# Shaping a nanobody to fit a plant GRAM domain protein

The target is a GRAM domain-containing protein from flowering plants: MAEGGYEKVFQNTFENAPEEKLLKYYGCYLSTSAGPVAGVLYLSTAKVAFCSDDPLSYKVPESEEVRMSYYKVVITLQQLKAVNASTSKTNSVEKYIQIISVDNHEFWFMGFVYYDSAVKNLQGVLQARQS

The starting binder is a nanobody: QVQLVESGGALVQPGGSLRLSCAASGFTVSSYAMRWYRQAPGKEREWVAGISWITGDTKYEDSVKGRFTISRDDARNTVYLQMNSLKPEDTAVYYCAKQSDYPYGGPYDYWGQGTQVTVSS

This is the structural model for those sequences.
Amino acid sequence: MAEGGYEKVFQNTFENAPEEKLLKYYGCYLSTSAGPVAGVLYLSTAKVAFCSDDPLSYKVPESEEVRMSYYKVVITLQQLKAVNASTSKTNSVEKYIQIISVDNHEFWFMGFVYYDSAVKNLQGVLQARQS
Amino acid sequence: QVQLVESGGALVQPGGSLRLSCAASGFTVSSYAMRWYRQAPGKEREWVAGISWITGDTKYEDSVKGRFTISRDDARNTVYLQMNSLKPEDTAVYYCAKQSDYPYGGPYDYWGQGTQVTVSS
């Protein structure tokens, strides 16, 4: 896949700073209680961001309203607290990346084709930000 | 329909112990990240402990490590916070929280009413 294609998707999908550059992108799944959601995890000079491949229906919190929207997770590098590699206790071939934001929300990603690269680059950005 | 009801808060002497309970309804506690927060008067709510739904791993804020233990009982659909070696700075309203698994516009937390813990010197 061409980097220019995903660069344009990244620019159109998220609110980005003028000087922000996309560094890496990874096809993966976001784990939810209703099952994994396919999408792309982007790593930029300013954030870690996920967007689902397709819009999904969801119930608006504390409402009966149902909407269609892309699943998005946006964690600025300043909000990034931890990136942990993890393996399922019951299935050792299932590999996860847990991302924790400074407000202690957790996000579980799985199904990476390039898992080791994703772990390395995400942990590397966290380490570089720390003084 | 999601409800979280905390209980077990009390007045206790420094060095004492308490066990807080968070009874949940409308969802299964083992399918969501569950956390305890606390809020002292005039202060912002702060995270205390969490238990992950994928692995069941627990994490703690530095000042409570070794003193507090989060756990869950799937049969009772309840989350606990065992608090040992309590200090006056642990005085706060303690809240149980459920992380929503839909992060559009950021994740949502569902909160209980809270339970008061007072550690008087």

The site spans several target strands and loops. One stretch, Asp103 to Trp108, offers backbone hydrogen-bond partners, the acidic Glu106 and the rings of His105, Phe107 and Trp108. Around it lie the target's Ser31 to Ser33, Tyr58, Tyr71 and Tyr96. All structures and binding outcomes here are computed, not measured.

## 1. K59L + D109Q

If I had to sum up K59L + D109Q, the prediction would be "far worse". In the starting binder, framework Lys59 rests on target Ile100, and Asp109 in CDR3 hydrogen-bonds to target His105. This candidate removes both charges and has no reliable docked position. Either mutation could be responsible.

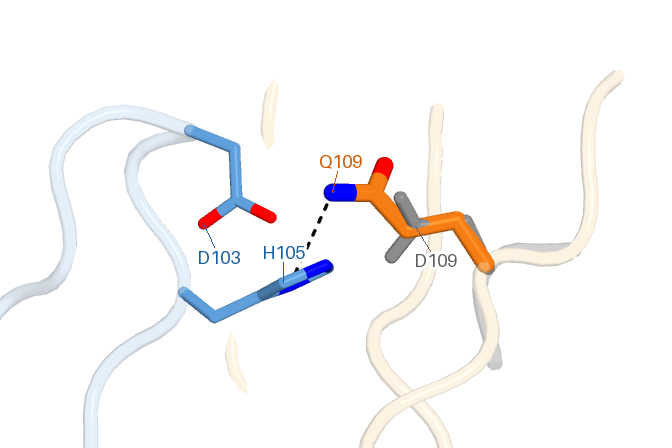
D109Q near target Asp103 and His105, with the old side chain gray, the new one orange and the target's residues blue. Here and below, any dashes link polar atoms that lie close in one sampled model; the text follows the consensus of the predictions, so the two can differ.

## 2. Y32M + I54L

When you put Y32M + I54L into the binder, predicted affinity rises. In CDR1, Met32 stays against target Ser33 without tyrosine's hydrogen bond. In CDR2, Leu54 meets target Tyr96 and Trp108, as isoleucine did.

Elsewhere, binder Trp53 and Thr55 shed contacts, while Arg35 gains hydrogen bonds to the target backbone at Asp103 and Asn104. A small resettling of the interface may explain the gain. This becomes the working design.

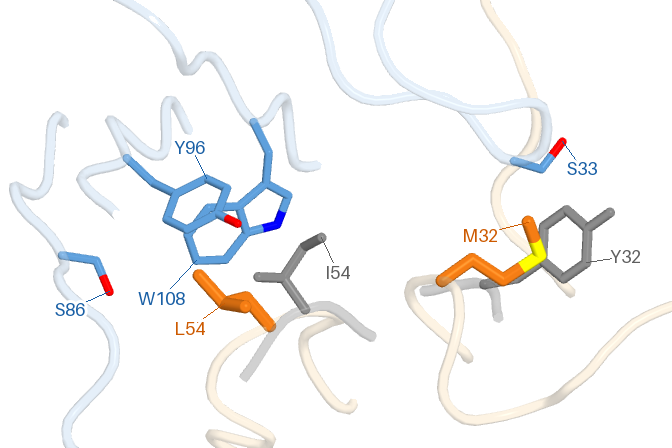
Y32M and I54L with target Ser33, Tyr96 and Trp108.

## 3. Q99H + D101Q

Bottom line on Q99H + D101Q: much poorer predicted binding. These CDR3 positions normally grip the target backbone, Gln99 at Glu106 and Asp101 at Ser33. A rigid ring and a longer, neutral side chain plausibly miss that hydrogen-bond geometry, and no convincing complex emerges.

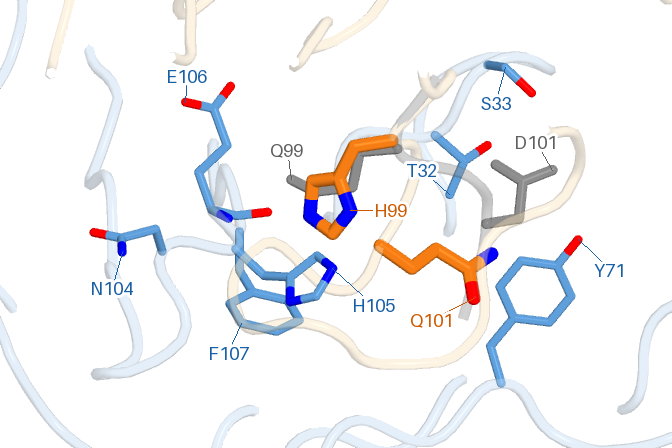
Q99H and D101Q, laid onto the earlier pose, with target Ser33, His105 and Glu106.

## 4. S52R + K59Q

It seems that S52R + K59Q is very unfavorable to modelled binding. Ser52 in CDR2 hydrogen-bonds to target Gln98 and Glu106, while binder Lys59 only grazes target Ile100. Arginine could complement the glutamate's charge but may not fit in serine's space. The candidate cannot be placed with confidence.

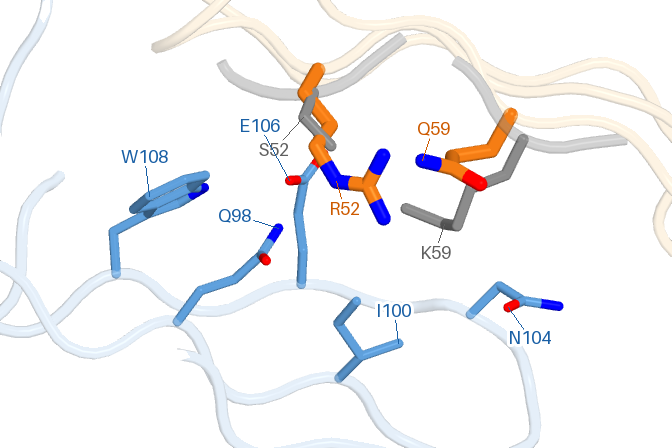
S52R and K59Q with target Gln98, Ile100 and Glu106.

## 5. T55A

Next is T55A. Predicted affinity: worsened. Thr55 in CDR2 brushes target Ser86 and Trp108, whereas alanine makes no lasting contact. Binder Arg35 also loses its bond to target Asp103, suggesting that even a peripheral residue helps seat the nanobody.

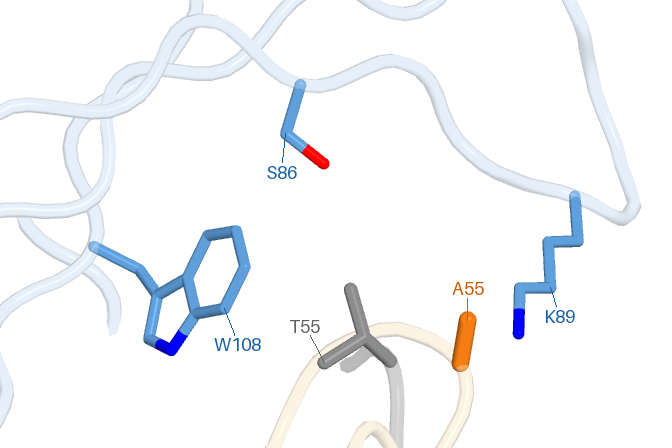
T55A with target Ser86, Lys89 and Trp108.

## 6. D109P

D109P is predicted to make the working design a far weaker binder, with no dependable pose. Proline cannot reproduce aspartate's hydrogen bond to target His105, and its ring may also distort the base of CDR3.

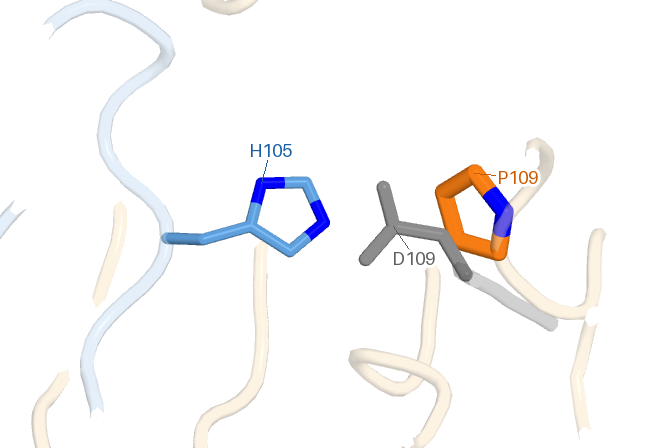
D109P beside target His105.

## 7. Q99H + G105L

Summed up briefly, Q99H + G105L is far worse in the prediction, leaving the docking uncertain. Besides replacing Gln99, it alters CDR3's Gly105, whose backbone hydrogen-bonds to that of target Lys72. Glycine allows turns that leucine resists, but Q99H alone might account for the loss.

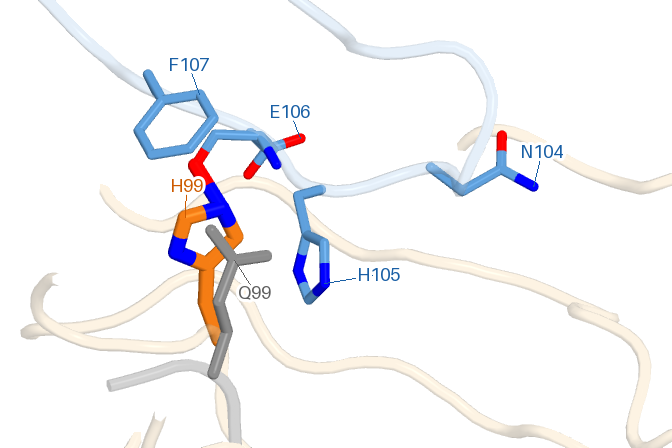
Q99H with target Asn104 through Phe107.

## 8. Q99S

Put Q99S into the binder and expected affinity falls sharply, with no credible complex. Serine is probably too short to lie against target His105 and reach the backbone of target Glu106. This single mutation suggests that polarity without glutamine's reach is not enough.

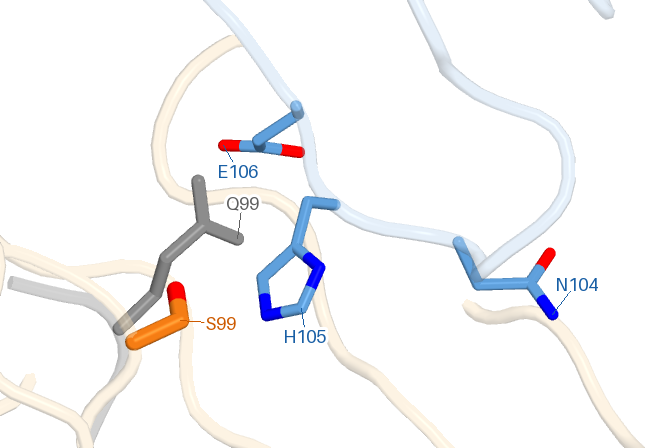
Q99S, laid onto the earlier pose, with target Asn104, His105 and Glu106.

## 9. R35I

The bottom line on R35I is far poorer computed binding. Arg35 in CDR1 donates hydrogen bonds to the target backbone at Asp103 and Asn104 and leans on target His105. Isoleucine's short, nonpolar side chain cannot supply those bonds, which likely explains why no clear pose remains.

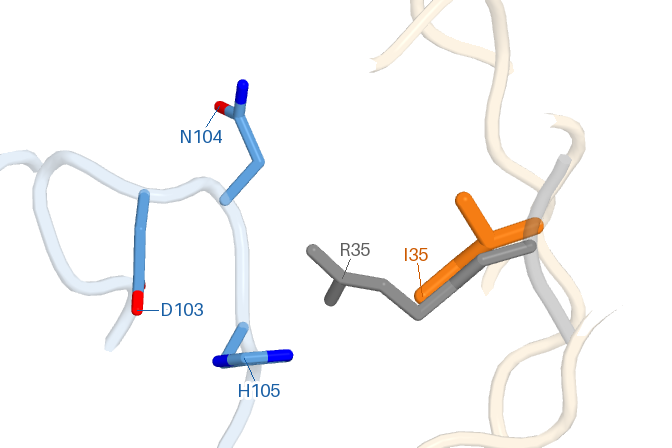
R35I with target Asp103, Asn104 and His105.

## 10. W53K

W53K, placed in the working design, appears favorable to predicted binding. Trp53 in CDR2 lies against target Ser31, Tyr96 and Trp108. Lysine keeps the Trp108 contact and the backbone-mediated bond to target Glu106, and adds hydrogen bonds to Ser31's side chain and backbone.

A hydrocarbon stem with a polar tip seems well matched to this mixed surface. Binder Leu54 leaves target Tyr96, while Thr55 settles onto target Trp108. W53K is carried forward.

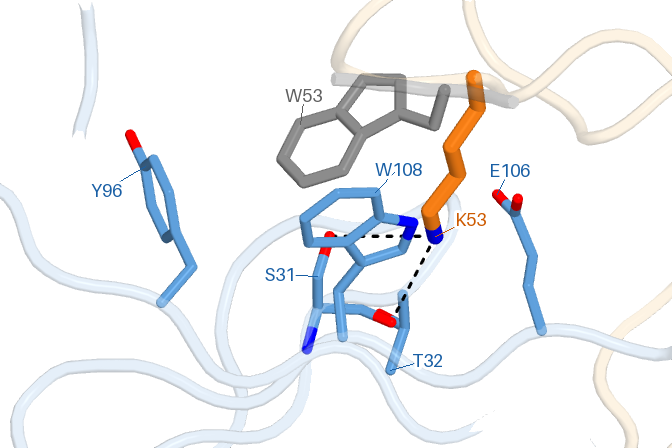
W53K with target Ser31, Tyr96, Glu106 and Trp108.

## 11. S52H

Now S52H. Modelled affinity: much reduced. The small hydroxyl that bonds to target Glu106 gives way to a ring, and the binder finds no trustworthy position. As with arginine here, crowding is a likely cause.

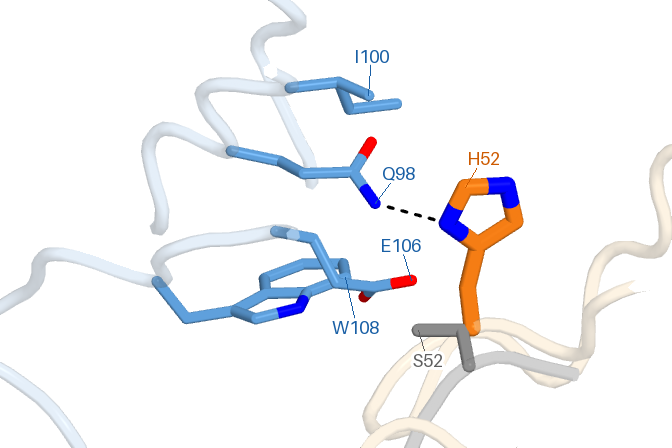
S52H with target Gln98, Ile100, Glu106 and Trp108.

## 12. Q99S + Y102L + P103M + G105W

Q99S + Y102L + P103M + G105W is expected to leave the binder far less potent. In the working design's CDR3, Tyr102 touches target Tyr58 and Pro61, Pro103 fits against target Tyr58 and Tyr71, and Gly105 skims target Lys72. The candidate has no reliable pose. Since Q99S did comparable damage alone, this says little about the other mutations.

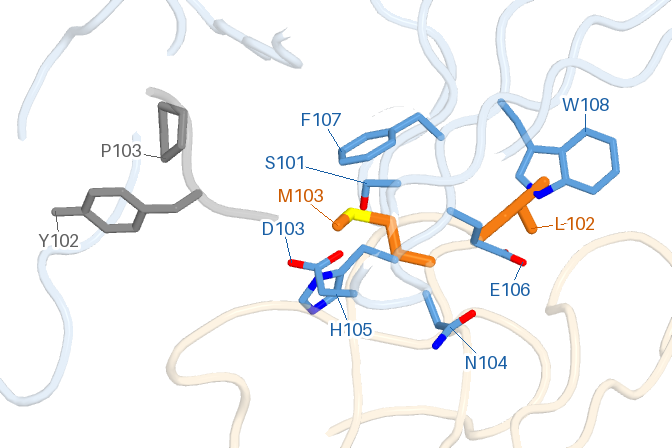
Y102L and P103M, laid onto the earlier pose, with target Ser101 and Asp103 through Trp108.

## 13. T28S + L54M + Y102V + P107V

If I had to sum up T28S + L54M + Y102V + P107V in a word, the prediction would be "better". Flexible Met54 reaches target Tyr96 as well as Trp108. In CDR3, Val107 covers target His105 and Phe107, where proline met only Phe107.

Binder Val102 gives up target Tyr58 and Pro61 for a faint touch on Tyr71, and binder Pro103 loses its backbone bond to target Lys72. Position 28 in CDR1 makes no persistent contact either way. Better packing on the target's rings may outweigh the losses, though no mutation is isolated. All four join the working design.

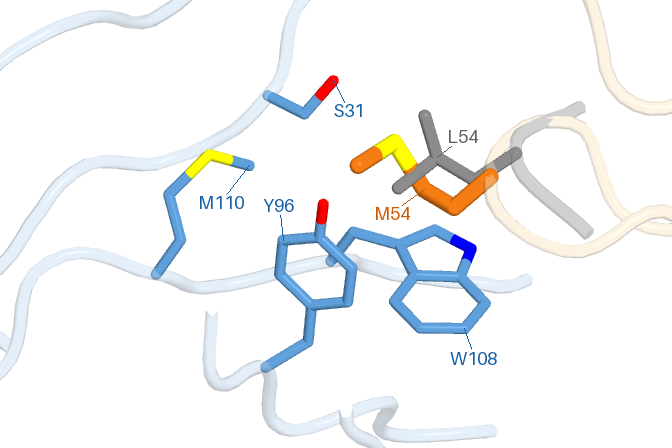
L54M with target Tyr96, Trp108 and Met110.

## 14. D101K + Y104L

When you introduce D101K + Y104L, predicted affinity drops steeply. Binder Asp101 hydrogen-bonds to target Ser33 and Tyr71. The longer, oppositely charged lysine instead bonds to target Lys72's backbone and lies against Tyr71 and Val73. In CDR3, Leu104 only brushes target Tyr58, where tyrosine packed. The new contacts apparently cannot replace the old.

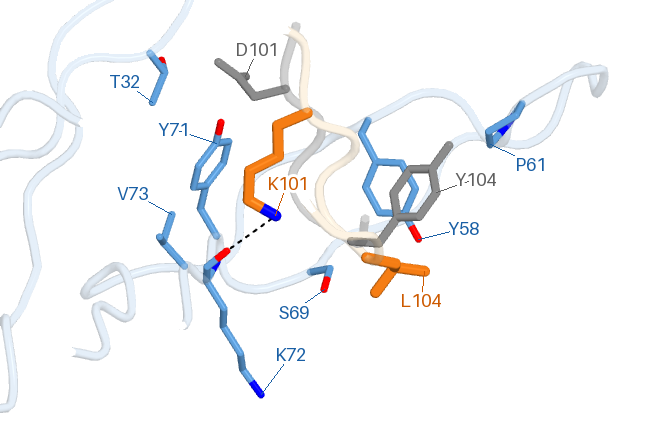
D101K and Y104L with target Tyr58, Tyr71, Lys72 and Val73.

## 15. A33Y + K53I + M54P + D57E

Bottom line on A33Y + K53I + M54P + D57E: much weaker modelled binding, with no settled pose. Tyrosine may crowd target Glu106, where CDR1's small Ala33 fits. In CDR2, isoleucine cannot make lysine's bond to target Ser31, and proline may bend the loop. Binder Asp57 scarcely reaches target Lys89, so it is a less obvious suspect.

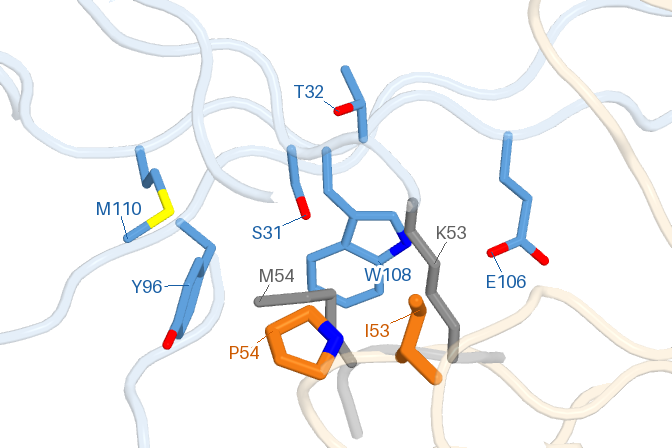
K53I and M54P with target Ser31, Tyr96, Glu106 and Trp108.

## 16. M32Y + K53W + V102Y + V107P

It seems that M32Y + K53W + V102Y + V107P, which restores four starting residues, is strongly unfavorable to predicted binding. Binder Tyr32 regains its hydrogen bond to target Ser33, but Trp53 lacks lysine's bonds to target Ser31 and Glu106. Binder Tyr102 and Pro107 make no stable contact, and Asp101 loses its bond to target Tyr71. The damage may well be shared.

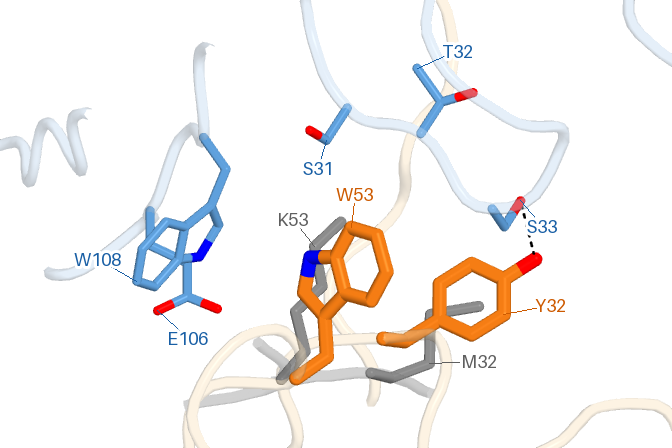
M32Y and K53W with target Ser31, Ser33, Glu106 and Trp108.

## 17. M54Q + V107T

Next is M54Q + V107T. Predicted affinity: roughly maintained. Binder Gln54 keeps target Trp108 but loses Tyr96, and Thr107, shaped like valine, still covers target His105 and Phe107. Binder Pro103 slips off target Tyr71. Shape may matter more than strict hydrophobicity at the mutated positions. The working design stays unchanged.

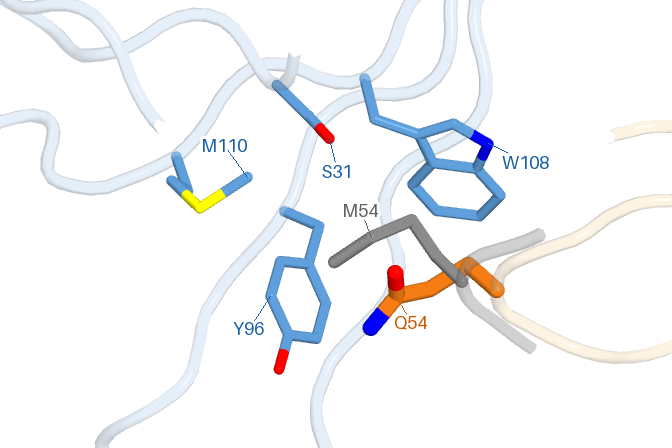
M54Q with target Tyr96, Trp108 and Met110.

## The resulting design

The best design is candidate 13, carrying T28S + Y32M + W53K + I54M + Y102V + P107V relative to the start: QVQLVESGGALVQPGGSLRLSCAASGFSVSSMAMRWYRQAPGKEREWVAGISKMTGDTKYEDSVKGRFTISRDDARNTVYLQMNSLKPEDTAVYYCAKQSDVPYGGVYDYWGQGTQVTVSS

It is predicted to bind far better than the starting nanobody, with moderate confidence in the modelled interface.

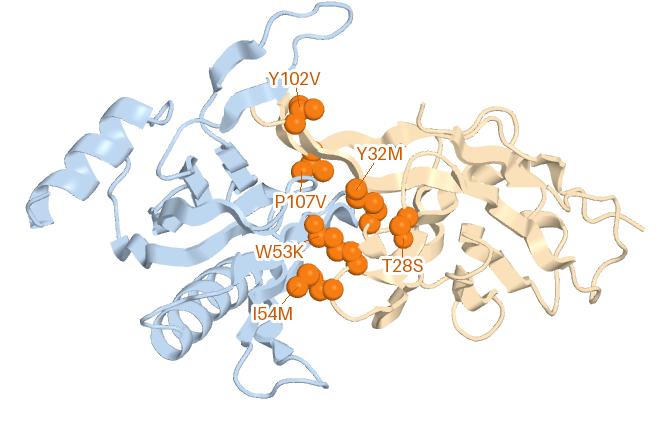
The final complex, with the target pale blue, the binder pale orange and the changed side chains as orange spheres.

## What this target wants

The predictions favor a precise polar grip on the target's Asp103 to Glu106. Binder Arg35 and Gln99 supply long hydrogen-bonding side chains that reach its backbone, small Ser52 meets target Glu106, and Asp109 meets target His105. Binder Asp101, bonded to target Ser33 and Tyr71, also looks worth keeping, although it is never changed alone.

Around that core, the predictions favor lysine at binder position 53, spanning target Ser31 and Trp108, and threonine at 55. Methionine at 54 and valine at 107 suit the target's rings, with glutamine and threonine tolerated as a pair. Binder Met32 and Val102 are supported only in combination with other mutations.

They argue against bulk at binder position 52, a shorter side chain at 99, a nonpolar one at 35, alanine at 55 and proline at 109.